The target is a LuxR family transcriptional regulator from Enterobacteriaceae.

Target sequence: MTVSQTFMVITYDTFLRQSIYVLMKEIRCENRTCFIDVDSFSSLSELRDTLYHISKDDNVRTIFISRGLWISQVILSEFDLSMYDDLNKWQYLISIAKLNSVHNVIERIEFFKDLKGMSQHEVKTIQSLKLSGNIILAAKKSGVSYKNFLRRTHALARRYNLKNTASLHFFIHKFNK

Starting minibinder: MKKIIFPYKLSYSLVKFQAYFYAERLKLNNGEKVKVKIINDNEVAVYLKTKDGEEYEYIFKKE

Predicted starting complex, target first:
């Protein structure tokens, strides 16, 4: 008898977990699959550490899921699943052999958390935001004009795929740990 | 209570998927007052209570 579970779901969200369980009753899936709701993690470090652990098992493919919250907005793309994608996309992506690499997501975490590959003034801007809970104070400590600091933070917000500077500042303090 | 029925020509498992998925979207958009209830072998209900006290029942039904 081969009744062992061929998939696992990493999420604290009950509705998402249940939706995947009922969907997988209908899908013939040959690959062992790990569904990861990145928005169930409290920080980029927590997610990265989990991904390192998962990457040790070469026999498990990973499917990343966005619930449209903070972490997924920054590190996932249109090529990952979301709670706003339709049933056909979910069935398609689950049915194909491999779509995403855990290593690609880890690289994105390192870029946004550890600032790996960012310019010198981008690094300084992020560091100023980390040091202050107030953007006016962060600008003052940065050594550039408030206008220039705002322009730099707006540009970084776009790199992080966030709406505005307030969202960037919140993300840096809440999730960039 | 406002009642809205979504009929599907899908297996019951996929009807349940639609219900849980819709419930999650409601929760993400409206916050905390969403519940899912299995009614019978063909129907799943999703209940939403808004901040204003309006109540919705969404029936996901296998045809």
């Amino acid at each position: 008898m081969t009744v062992s579970q061929t998939f696992m779901v990493i999420t604290y969200d009950t509705f998402l977990r249940q939706s995947i369980y009922v969907l997988m009753k209908e899908i013939r899936c040959e690959n062992r699959t790990c569904f990861i709701d990145v928005d169930s993690f409290s920080s980029l470090s927590e997610l990265r550490d989990t991904l390192y652990h998962i990457s040790k098992d070469d026999n498990v493919r990973t499917i990343f899921i966005s619930r449209g919250l903070w972490i997924s907005q920054v590190i996932l793309s249109e090529f990952d699943l979301s709670m706003y994608d339709d049933l056909n996309k979910w069935q398609y992506l689950i049915s194909i052999a491999k779509l995403n690499s855990v290593h690609n997501v880890i690289e994105r975490i390192e870029f946004f958390k550890d600032l790996k590959g960012m310019s010198q003034h981008e690094v300084k801007t992020i560091q100023s935001l980390k040091l202050s809970g107030n953007i006016i104070l962060a600008a003052k400590k940065s050594g550039v004009s408030y206008k220039n600091f705002l322009r730099r933070t707006h540009a970084l917000a776009r790199r992080y795929n966030l709406k505005n500077t307030a969202s960037l500042h919140f993300f840096i303090h809440k999730f960039n740990k | 209570m406002k009642k809205i029925i979504f009929p599907y020509k899908l297996s019951y498992s996929l009807v349940k998927f639609q219900a849980y998925f819709y419930a999650e979207r409601l929760k993400l958009n409206n916050g905390e007052k969403v519940k899912v209830k299995i009614i019978n072998d063909n129907e799943v209900a999703v209940y939403l209570k808004t901040k204003d006290g309006e109540e919705y029942e969404y029936i996901f039904k296998k045809e």

All structures and changes in binding described here are computed, and none has been checked by experiment.

Trial 1. The binder's Lys27 forms a salt bridge with target Asp13 and rests against target Phe15. What does p.Lys27His do?

Result: It scores far below the starting design and is dropped. The model cannot place the binder with confidence, leaving no contacts to explain why.

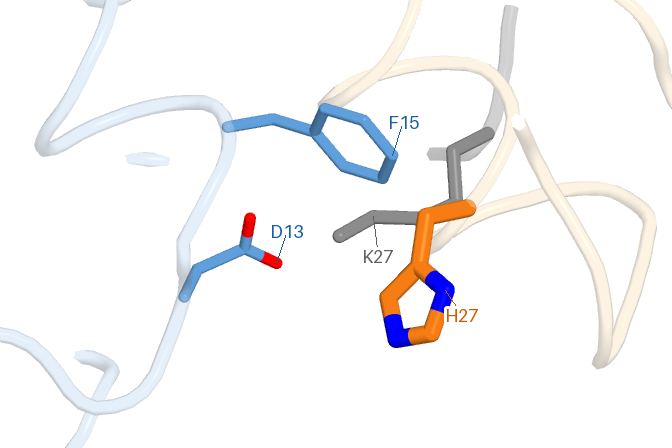
The p.Lys27His substitution beside target Asp13 and Phe15, with the old side chain gray, the new one orange and target residues blue. Here and below, any dashes link polar atoms that lie close in one sampled model; only those that persist from model to model count as bonds in the text.

Trial 2. The binder's Ser13 lies against target Glu26. How does p.Ser13Asp fare?

Result: It scores above the starting design and becomes the best design so far. The aspartate touches target Lys25 as well as Glu26. Attraction to the lysine may outweigh repulsion from the glutamate.

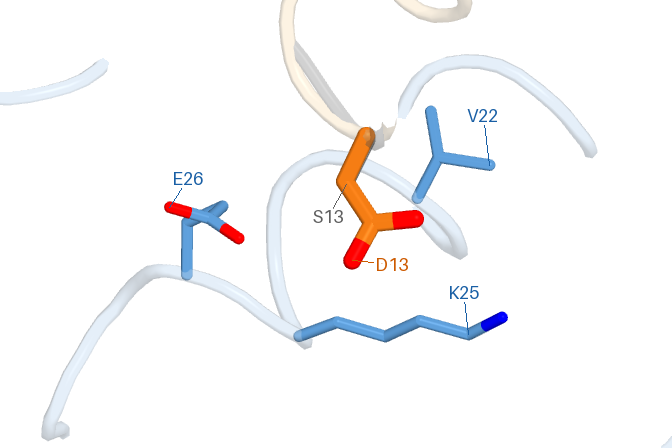
The p.Ser13Asp substitution with target Val22, Lys25 and Glu26.

Trial 3. The binder's Phe17 sits among target Ser19, Leu23, Leu87 and Trp90. What follows from p.Phe17His?

Result: The variant is far less likely to bind, by the model, and is discarded. No reliable complex emerges, so the cause is unclear.

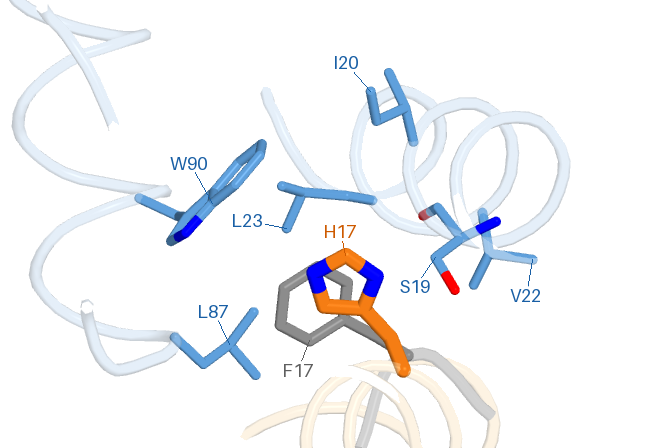
The p.Phe17His substitution with target Ser19, Leu23, Leu87 and Trp90.

Trial 4. The binder's Glu24 pairs with target Arg67, touches Phe15 and Met83, and lies near the target's like-charged Asp13. What about p.Glu24Ala?

Result: It scores above the best design so far and is carried forward. Alanine nestles against target Phe15 and Leu16, and binder Leu10 now reaches target Leu87. The salt bridges from binder positions 24 and 27 both disappear, but a small, uncharged side chain probably suits this partly nonpolar spot beside an aspartate.

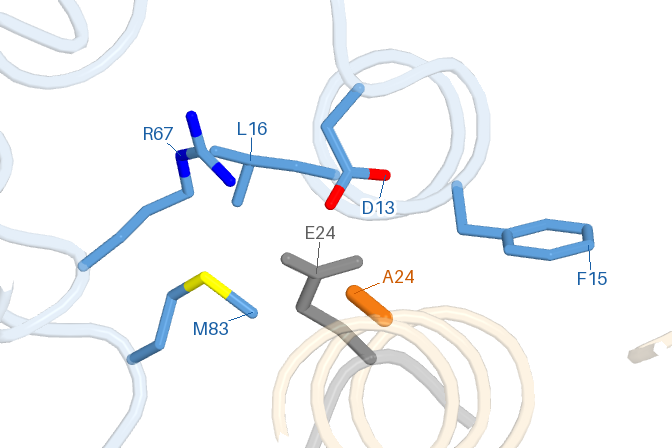
The p.Glu24Ala substitution with target Asp13, Phe15, Leu16, Arg67 and Met83.

Trial 5. Binder Phe17 still meets target Ser19, Leu23, Leu87 and Trp90. How does p.Phe17Ile compare?

Result: It scores far below the best design so far, and phenylalanine stays. The binder's placement is uncertain; hydrophobicity alone is apparently not enough here.

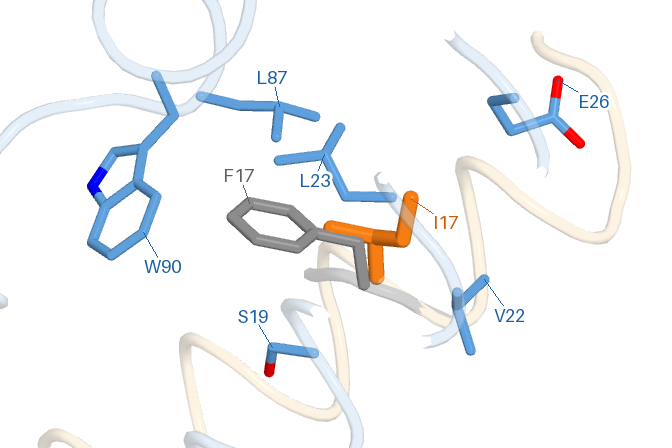
The p.Phe17Ile substitution with target Ser19, Leu23, Leu87 and Trp90.

Trial 6. The binder's Ala23 touches target Phe15. What happens with p.Ala23Ile?

Result: By the model, binding becomes far less likely, so alanine stays. There is no dependable structure to inspect, but a branched side chain may not fit against the ring.

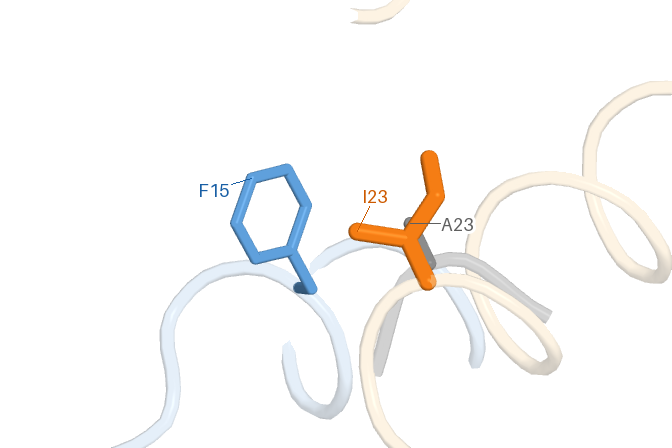
The p.Ala23Ile substitution with target Phe15.

Trial 7. Binder Phe21 contacts target Leu16, Ser19, Met83 and Trp90, while binder Lys27 now touches only Phe15. What does p.Phe21Leu + p.Lys27Arg do?

Result: The pair scores above the best design so far, and both substitutions are kept. Leucine retains target Ser19, Met83 and Trp90. Arginine stays on Phe15, restores the salt bridge to target Asp13 and hydrogen-bonds to Thr14. Binder Arg25 also regains a hydrogen bond to the target's Met83 backbone. Either substitution, or both, could account for the gain.

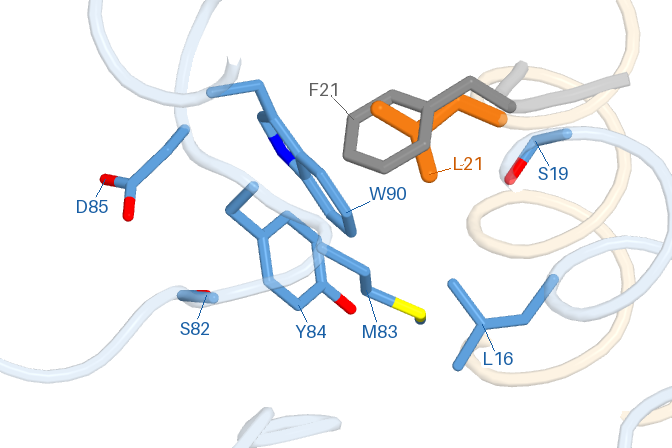
The p.Phe21Leu substitution with target Leu16, Ser19, Met83 and Trp90.

Trial 8. What does p.Phe17Glu do where the binder's ring meets target Ser19, Leu23, Leu87 and Trp90?

Result: It scores far below the best design so far and is set aside. Glutamate hydrogen-bonds to target Ser19 and touches Leu23 but loses Leu87 and Trp90, and binder Leu21 also leaves Trp90. A charge in this largely nonpolar site is probably costly.

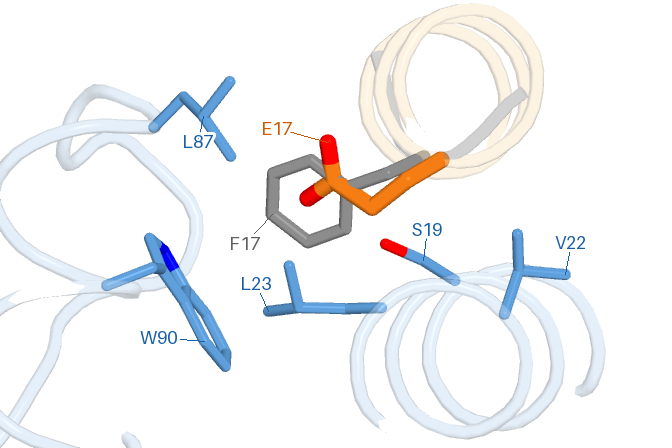
The p.Phe17Glu substitution with target Ser19, Leu23, Leu87 and Trp90.

Trial 9. Binder Arg27 engages target Asp13, Thr14 and Phe15. How does p.Arg27Ser fare?

Result: The two designs score about level, and arginine stays. Serine keeps only target Phe15, while binder Ala24 regains target Leu16. The arginine's salt bridge and hydrogen bond seem dispensable, perhaps because water competes for such polar partners.

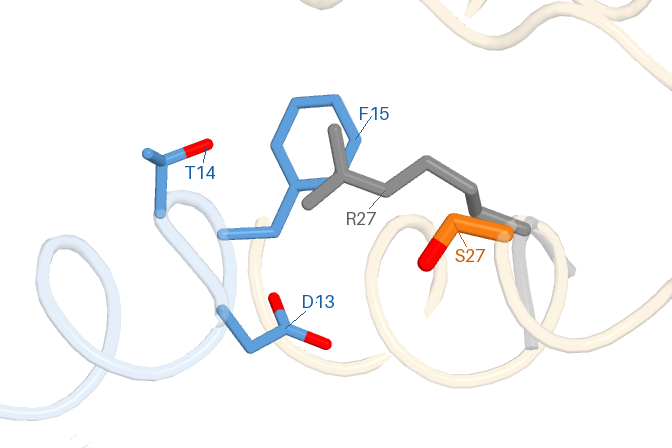
The p.Arg27Ser substitution with target Asp13, Thr14 and Phe15.

Trial 10. The binder's Asn29 hydrogen-bonds to target Tyr84. What is the effect of p.Asn29Asp?

Result: The variant is about as likely to bind, by the model, and is not adopted. Aspartate only grazes the tyrosine, suggesting that the hydrogen bond adds little.

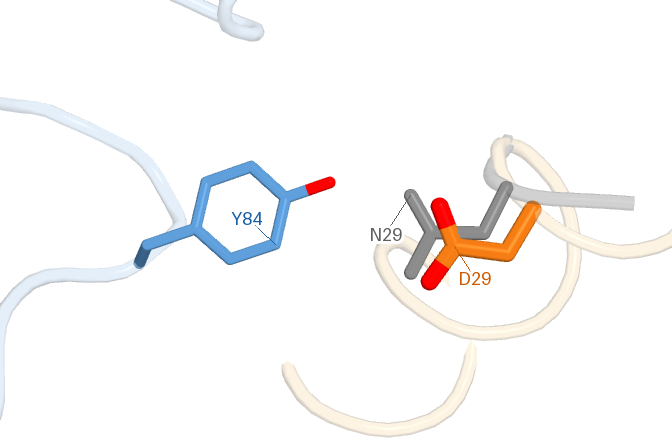
The p.Asn29Asp substitution with target Tyr84.

Trial 11. With binder Ala23 lying against target Phe15, what does p.Ala23Phe do?

Result: It scores far below the best design so far and is dropped. The model finds no convincing arrangement of the two chains. As with isoleucine, lack of room is a plausible cause.

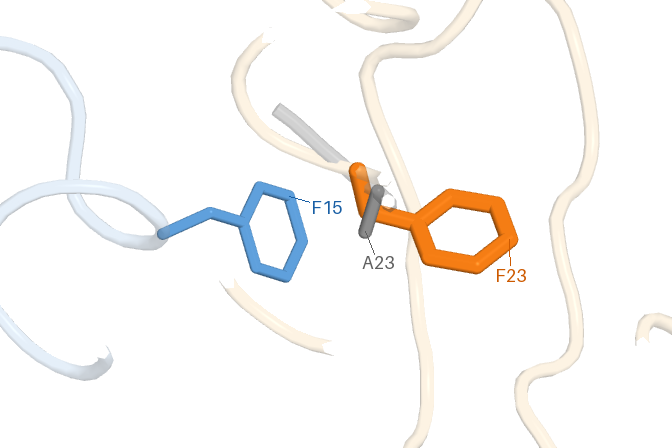
The p.Ala23Phe substitution with target Phe15.

Trial 12. Binder Gln18 just brushes target Leu87, and binder Ala24 rests on target Phe15. What about p.Gln18Val + p.Ala24Asn?

Result: This pair is far less likely to bind, by the model, and neither substitution is kept. Valine makes no lasting target contact. Asparagine hydrogen-bonds to target Asp13 and touches Phe15 and Met83, but binder Arg27 loses target Thr14 and binder Leu28 loses target Leu69. This trial alone cannot apportion the blame.

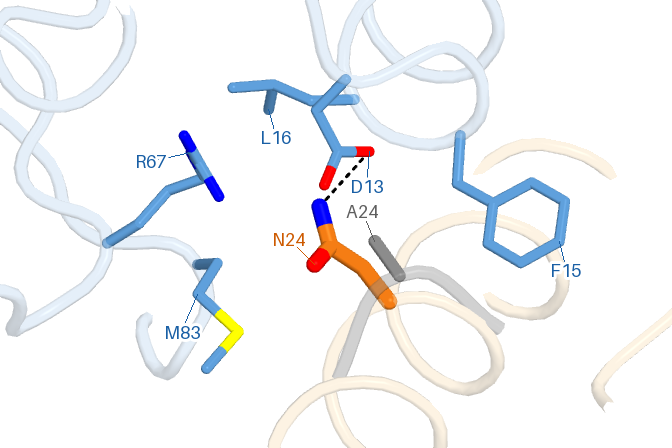
The p.Ala24Asn substitution with target Asp13, Phe15 and Met83.

Trial 13. Binder Leu21 contacts target Ser19, Met83 and Trp90. Binder Arg25 lies along target Met83 and Tyr84, hydrogen-bonding to the Met83 backbone. How does p.Leu21Trp + p.Arg25Phe compare?

Result: It scores far below the best design so far and is discarded. Tryptophan touches target Met83 and Tyr84 but loses Ser19 and Trp90, while phenylalanine keeps only Tyr84. Excess bulk at 21, the lost hydrogen bond at 25, or both may be responsible.

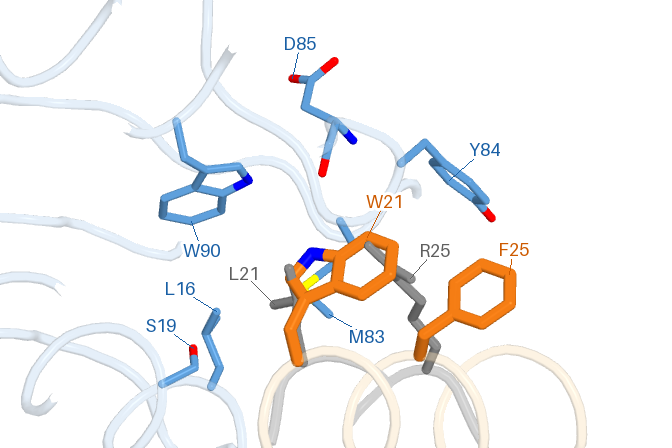
The p.Leu21Trp + p.Arg25Phe substitutions with target Ser19, Met83, Tyr84 and Trp90.

Trial 14. Binder Phe17 remains against target Ser19, Leu23, Leu87 and Trp90. What happens with p.Phe17Asn?

Result: It scores about the same as the best design so far, so phenylalanine stays. Asparagine hydrogen-bonds to the target's Ser19 backbone and touches Leu23, giving up Leu87 and Trp90. A neutral hydrogen bond may offset the lost packing, though the contacts do not explain why histidine and isoleucine fare so differently.

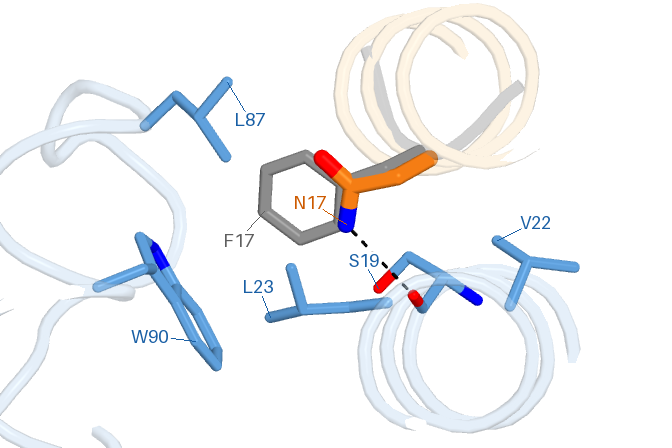
The p.Phe17Asn substitution with target Ser19, Leu23, Leu87 and Trp90.

Trial 15. Binder Ala24 touches target Phe15. What does p.Ala24Asn do by itself?

Result: It scores far below the best design so far and is dropped, so it could explain the loss in trial 12 unaided. Asparagine again hydrogen-bonds to target Asp13 and touches Phe15 and Met83, while binder Arg27 loses target Thr14. Together with the glutamate comparison, this suggests that larger polar side chains fit poorly here.

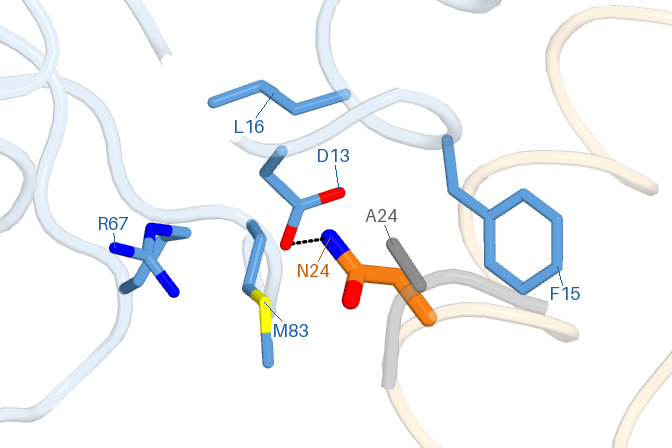
The p.Ala24Asn substitution with target Asp13, Phe15 and Met83.

Trial 16. The binder's Lys16 touches target Val22 and lies near the target's like-charged Lys25. How does p.Lys16Ala fare?

Result: By the model, binding is about equally likely, and lysine stays. Alanine keeps target Val22 and removes the repulsion, but binder Tyr20 loses its contact with that valine. The effects may be small or may cancel.

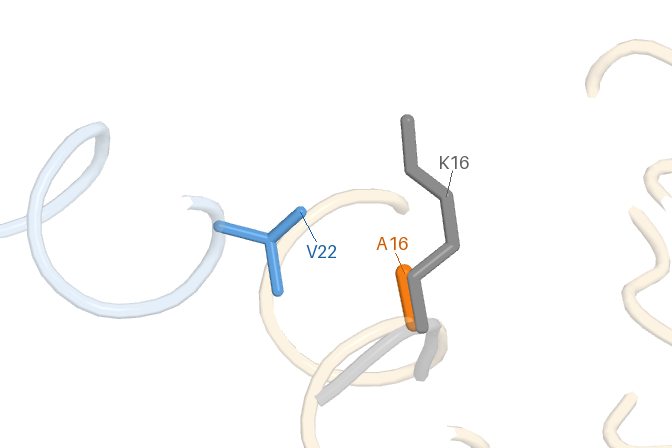
The p.Lys16Ala substitution with target Val22.

Trial 17. Binder Arg25 hydrogen-bonds to the target's Met83 backbone and lies against Met83 and Tyr84. What follows from p.Arg25Gln?

Result: It scores about level with the best design so far and is not adopted. Glutamine makes the same contacts, so a positive charge seems unnecessary here.

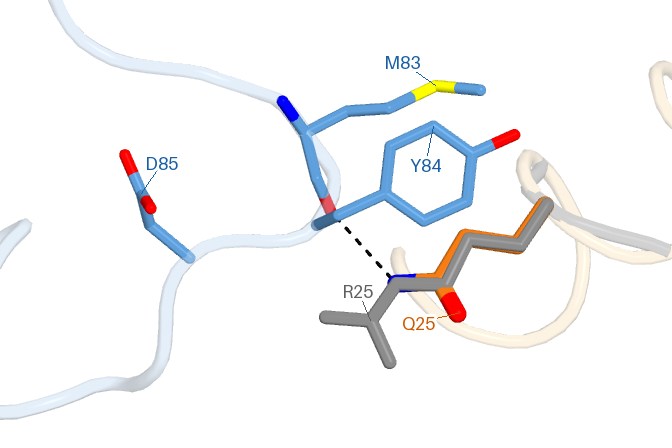
The p.Arg25Gln substitution with target Met83, Tyr84 and Asp85.

The best design overall carries p.Ser13Asp + p.Phe21Leu + p.Glu24Ala + p.Lys27Arg. It scores far above the starting design, and the model is confident of its interface.

Final sequence: MKKIIFPYKLSYDLVKFQAYLYAARLRLNNGEKVKVKIINDNEVAVYLKTKDGEEYEYIFKKE

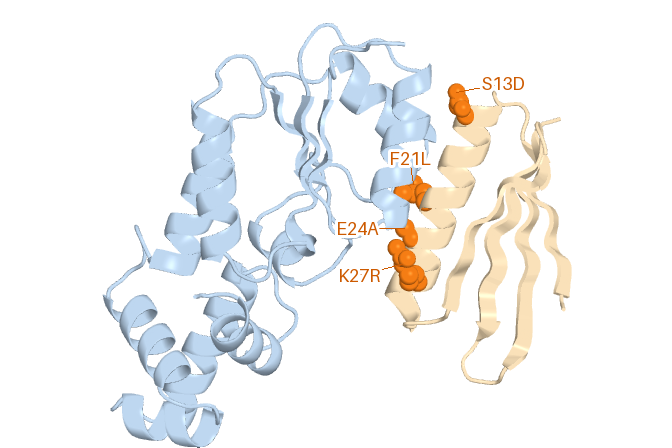
The final complex, with the target pale blue, the binder pale orange and the side chains that differ from the start shown as orange spheres.

The predictions favor a binder whose first helix covers the target's nonpolar surface. Binder Leu14, Phe17 and Leu21 together cover target Leu23, Met83, Leu87 and Trp90, and binder Leu28 reaches target Leu69 and Met83. Target Phe15 is surrounded by binder Tyr20, Ala23, Ala24 and Arg27, plus Val34 and Val36 from a strand.

They favor alanine at binder positions 23 and 24, aspartate at 13 near target Lys25, and phenylalanine or asparagine at 17. Leucine at 21 is favored in combination with arginine at 27, where serine does about as well. Position 25 accepts arginine or glutamine, both hydrogen-bond donors to the target backbone, and positions 16 and 29 tolerate the changes tried.

The predictions argue against isoleucine or phenylalanine at binder position 23, glutamate or asparagine at 24, histidine, isoleucine or glutamate at 17, histidine at 27, and tryptophan at 21 combined with phenylalanine at 25. Around target Phe15, a close fit appears to matter more than an extra hydrogen bond or salt bridge.